Engineer: The target is a thiamine pyrophosphate enzyme N-terminal TPP-binding domain-containing protein from Pentapetalae.

Target sequence: MKGGWQWPSGSPPNSAPMADTDPETPNSQDSNNPLVDGNILVAKALARAGVSHMFGVVGIPVTSLANRAVALGIRFIAFHNEQSAGYAASAYGYLTGRPGILLTVSGPGCVHGLAGVSNAAVNTWPMVMISGSCDQKDVGRGDFQELDQVAAVKPFSKFSAKATDIKEIPNCVFTVLDRATSGRPGGCYLDIPSDVLHQTVTESEAEKLLIDAENRRKQEVIETAWIL

Starting minibinder: GLAERVRRLEFMTQQLEDENRNDLEPNLAEGMAAIIEEVGKEVVEAGKADDVSPALKRRIAAIAARIQRLLPEVRAKIARLRQ

Analyst: All structures and effects here come from a model's predictions and its scoring of the interface, not from measurement.

Engineer: The first step is I35A, in the binder's second helix, where isoleucine rests against target F55, A91, Y92 and L95. What happens?

Analyst: The modelled interface deteriorates sharply. Alanine keeps only Y92, the binder shifts, and its M12 loses target A91 and W125. With these neighbours, isoleucine's bulk probably helps seat the helix.

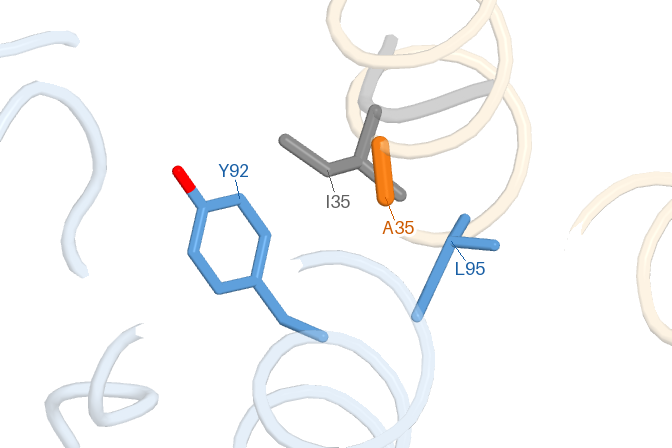
Binder I35A, with the old side chain gray, the new one orange, and target Y92 and L95 blue. In every panel, a dashed line is a polar contact in that particular model; only those that persist from model to model count as bonds in the text.

Engineer: Next come R5Q and G31I together. First-helix R5 hydrogen-bonds to the target's T96 backbone, near the like-charged R98. Second-helix G31 grazes target F79, S84, Y87 and A88.

Analyst: The pair scores far below the baseline, still the starting design. Glutamine touches T96 without the hydrogen bond, isoleucine presses into glycine's neighbours, and the binder moves. The missing bond or crowding could be responsible.

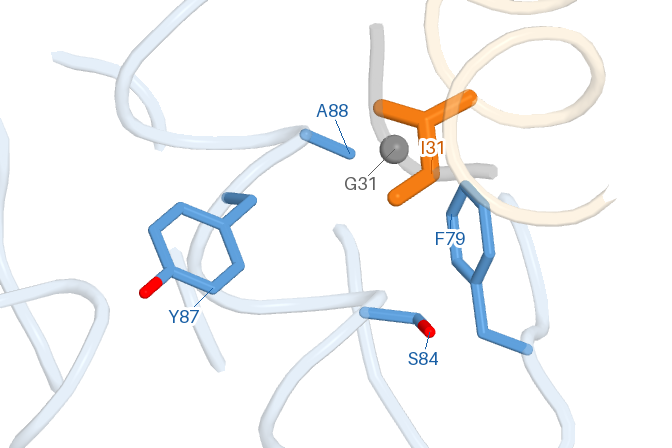
Binder G31I with target F79, S84, Y87 and A88.

Engineer: What about E42V? This second-helix glutamate hydrogen-bonds to target H53.

Analyst: It scores far lower, and the binder cannot be placed reliably. The original contact alone doesn't explain so large a drop.

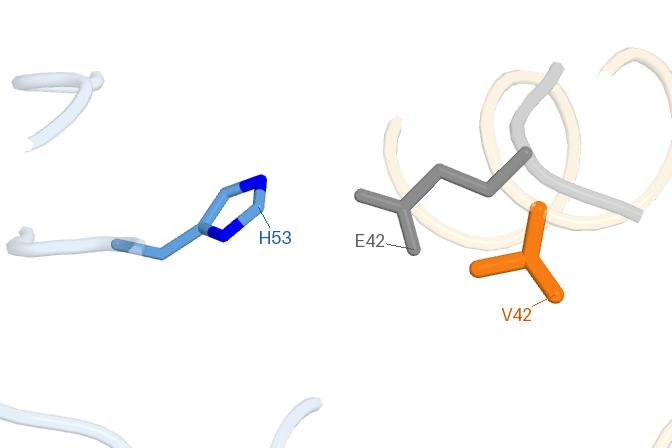
Binder E42V overlaid on the baseline pose, near target H53.

Engineer: And N27L with I35Y? In the second helix, N27 hydrogen-bonds to target N81, Q83 and S84, while I35 covers the hydrophobic patch around target Y92.

Analyst: The modelled interface deteriorates badly, leaving no trustworthy arrangement. Leucine's side chain cannot hydrogen-bond and tyrosine may be too large, but this step doesn't separate their effects.

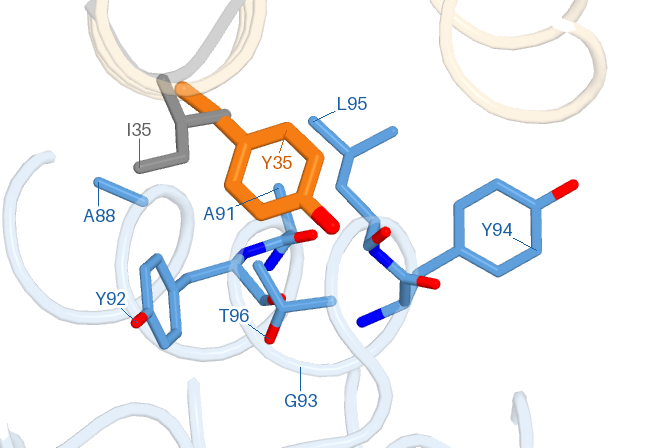
Binder I35Y overlaid on the baseline pose, with target A88, A91, Y92, Y94 and L95.

Engineer: How does G31A fare alone, where glycine skims target F79, S84, Y87 and A88?

Analyst: Far below the baseline. The added methyl meets S84, Y87 and A88, while binder N27 loses its packing against target Q83 and Y87. Glycine seems to permit a close approach that even alanine disturbs.

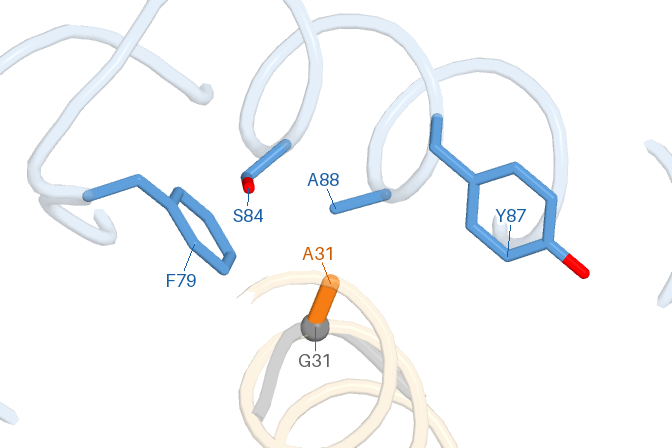
Binder G31A beside target F79, S84, Y87 and A88.

Engineer: In the first helix, M12L replaces a methionine lying against target A91, Y94, L95 and W125.

Analyst: The modelled interface improves, and M12L joins the baseline. Leucine keeps Y94, L95 and W125, and binder L9 now reaches L95. A less flexible hydrophobic side chain may fit this nonpolar surface more neatly.

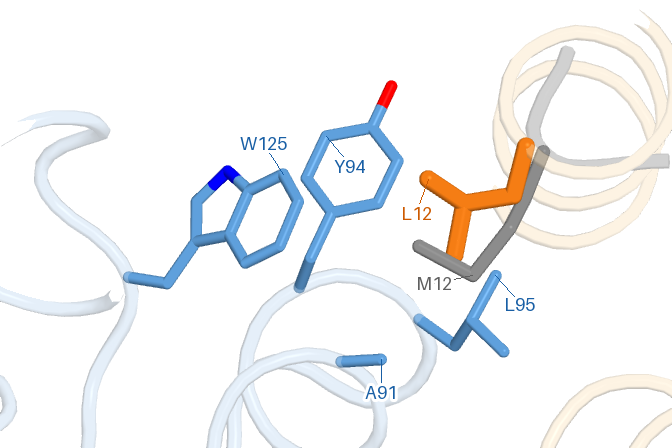
Binder M12L among target A91, Y94, L95 and W125.

Engineer: Then E38L, in the second helix. The glutamate hydrogen-bonds to target H53, forms a salt bridge with R75 and touches I77.

Analyst: This scores above the baseline and is carried forward. Leucine trades those partners for target Y92 as the binder repositions. Binder L12 gains target A91, and binder E42 loses its H53 bond, which thus appears dispensable. Extending the hydrophobic face plausibly outweighs polar contacts that compete with water.

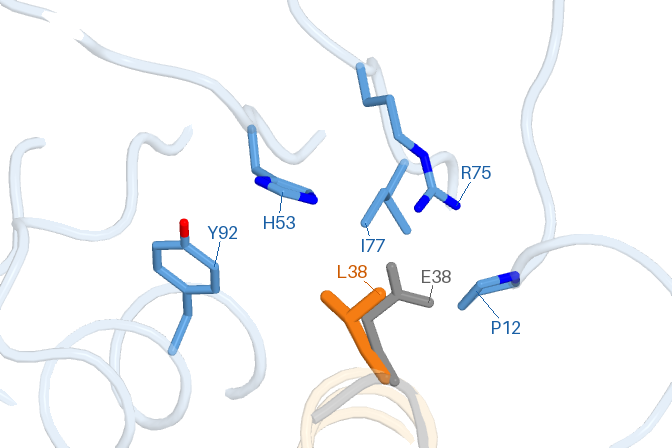
Binder E38L with target P12, H53, R75, I77 and Y92.

Engineer: What about L12T plus L28V? L12 contacts target A91, Y94, L95 and W125, and second-helix L28 leans on target Y87.

Analyst: The modelled interface deteriorates steeply, with no dependable placement. Both replacements are smaller and branch near the backbone, which could cost hydrophobic coverage and helix stability. Neither can be singled out.

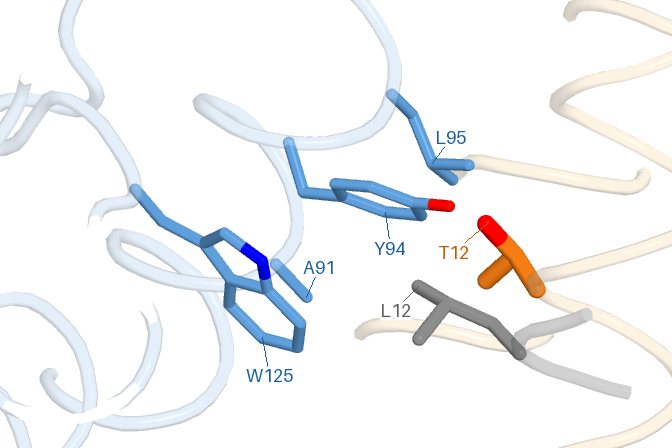
Binder L12T overlaid on the baseline pose, with target A91, Y94, L95 and W125.

Engineer: L38I swaps the leucine against target Y92 for its isomer. How does that compare?

Analyst: It scores below the baseline. Isoleucine touches target I77 instead, and binder L12 loses target A91. Shape apparently matters here as well as hydrophobicity.

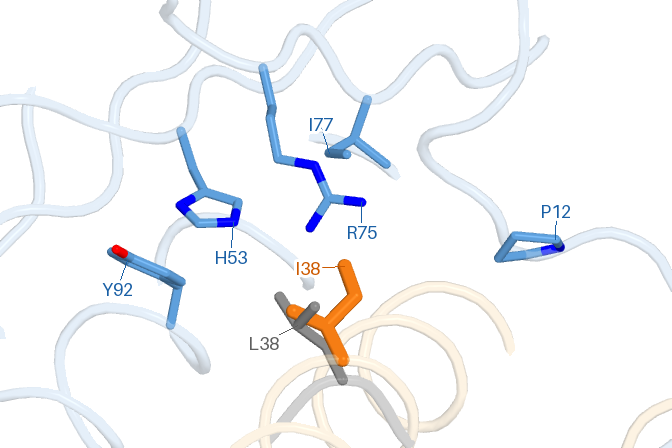
Binder L38I with target P12, H53, R75, I77 and Y92.

Engineer: Q68L is in the third helix, where glutamine sits against target W5.

Analyst: The modelled interface is essentially unchanged, so Q68 stays. Leucine also touches W5, suggesting that this contact doesn't need the amide.

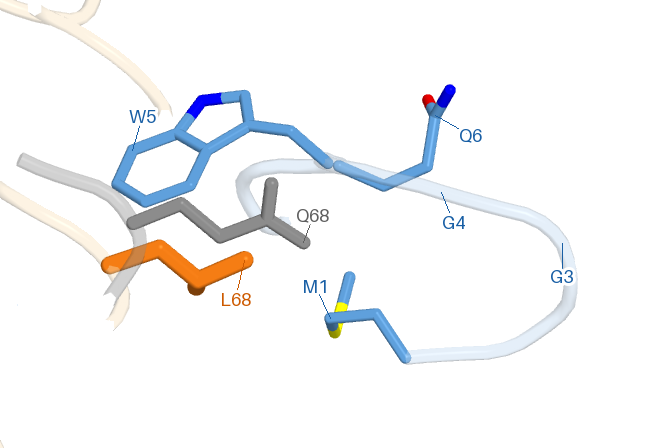
Binder Q68L near target M1, G3, G4, W5 and Q6.

Engineer: And I35Y by itself? The isoleucine now contacts target F55, A88, A91, Y92 and L95.

Analyst: That falls far below the baseline, and the binder's position becomes uncertain. The patch probably cannot accommodate a large ring with a polar hydroxyl.

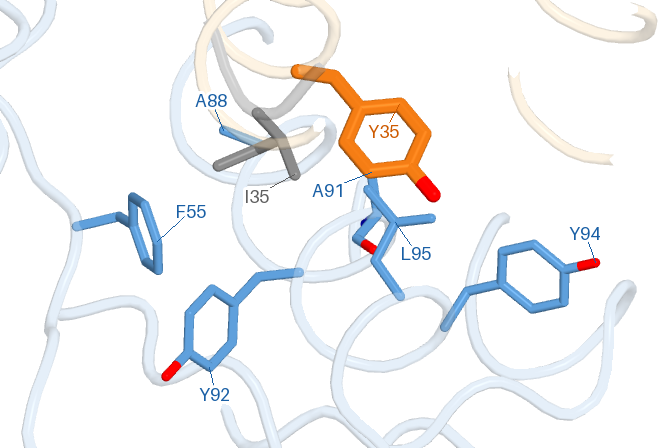
Binder I35Y overlaid on the baseline pose, with target F55, A88, A91, Y92, Y94 and L95.

Engineer: In the first helix, F11L replaces a ring resting on target Y94.

Analyst: It scores about level, and the baseline stands. Leucine only brushes Y94, and binder L12 loses target A91, so phenylalanine's packing seems to contribute little.

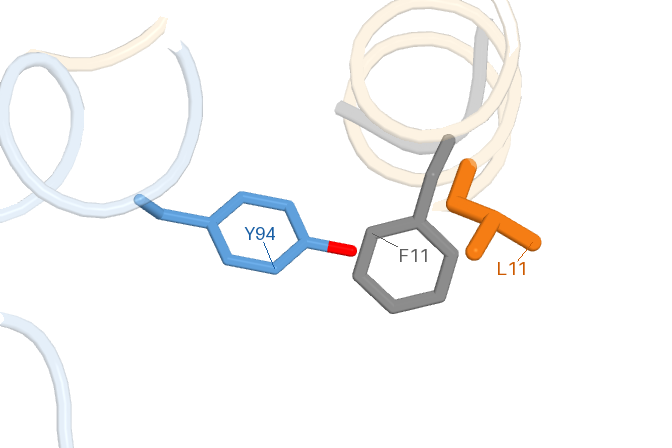
Binder F11L beside target Y94.

Engineer: What does R8V do? This first-helix arginine hydrogen-bonds to the target's Y94 backbone and lies along Y94 and L95.

Analyst: The modelled interface deteriorates severely, and no credible arrangement emerges. Valine has neither arginine's reach nor its side-chain hydrogen-bond donors, so an anchor is probably lost.

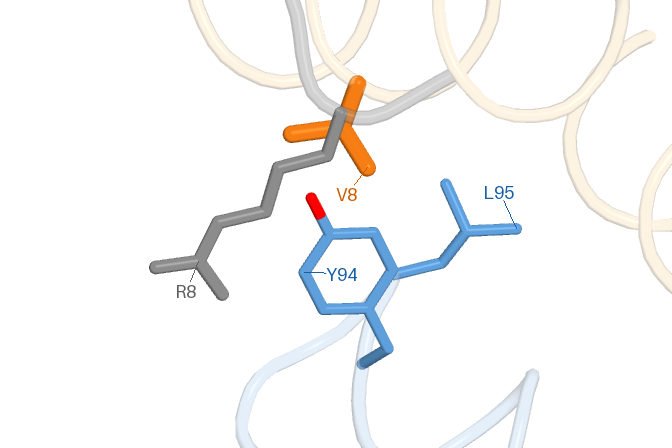
Binder R8V with target Y94 and L95.

Engineer: G40V adds a side chain in the second helix, where glycine makes only glancing contact with target W7.

Analyst: There is no appreciable change, and G40 remains. Valine finds no lasting partner, though binder R5 and L12 lose some packing. This position likely lies outside the main interface.

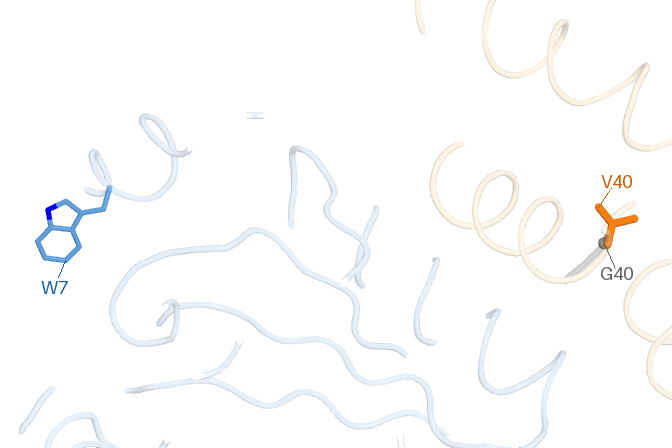
Binder G40V near target W7.

Engineer: What about F11H with I35A? F11 touches target Y94, and I35 meets target F55, A88, A91, Y92 and L95.

Analyst: Together they score above the baseline, and both are kept. Histidine retains the Y94 packing and adds a hydrogen bond to it. Alanine nestles against A88, A91 and Y92. The binder shifts, bringing its L38 to target F55 and its V39 to Y92, while its N27 loses the bond to target N81.

I35A scores poorly in the starting sequence, so context matters: L38 may now cover surface that isoleucine vacates. Still, neither replacement can take the credit alone.

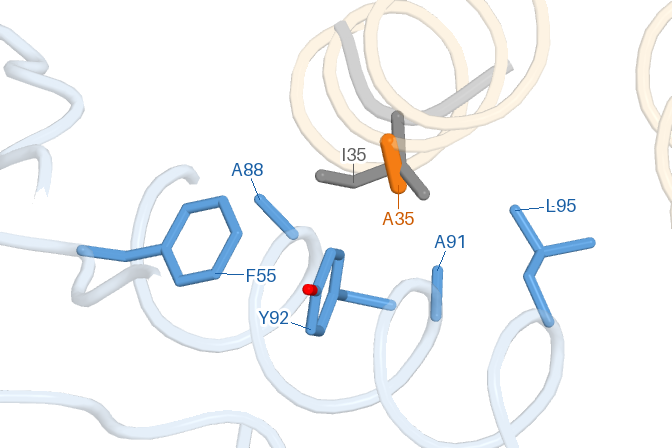
Binder I35A among target F55, A88, A91, Y92 and L95.

Engineer: Which design ranks highest overall?

Analyst: The one carrying F11H, M12L, I35A and E38L. It scores far above the start, with a confidently predicted interface.

Final sequence: GLAERVRRLEHLTQQLEDENRNDLEPNLAEGMAAAIELVGKEVVEAGKADDVSPALKRRIAAIAARIQRLLPEVRAKIARLRQ

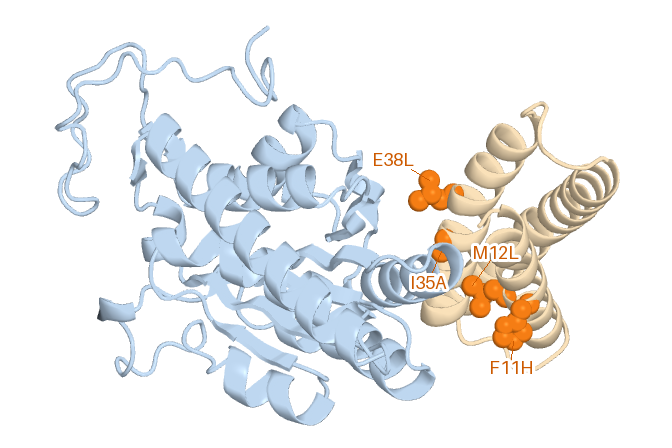
The final complex, with the target pale blue, the binder pale orange and side chains that differ from the start as orange spheres.

Engineer: So what does this target want from a binder?

Analyst: The predictions favor hydrophobic coverage of target F55, A91, Y92, Y94 and L95, with leucines at binder positions 12 and 38, supported by L9 and V39. They favor glycine at 31 and, in this setting, alanine at 35 paired with histidine at 11. Around that core, they retain polar anchors: binder R5 and R8 reach the target backbone at T96 and Y94, and binder N27 and E30 hydrogen-bond around target S84.

They disfavor added bulk at binder position 31, tyrosine at 35, isoleucine at 38, valine at 8 or 42, and shrinking 12 and 28 together. The replacements at 40 and 68 make little predicted difference.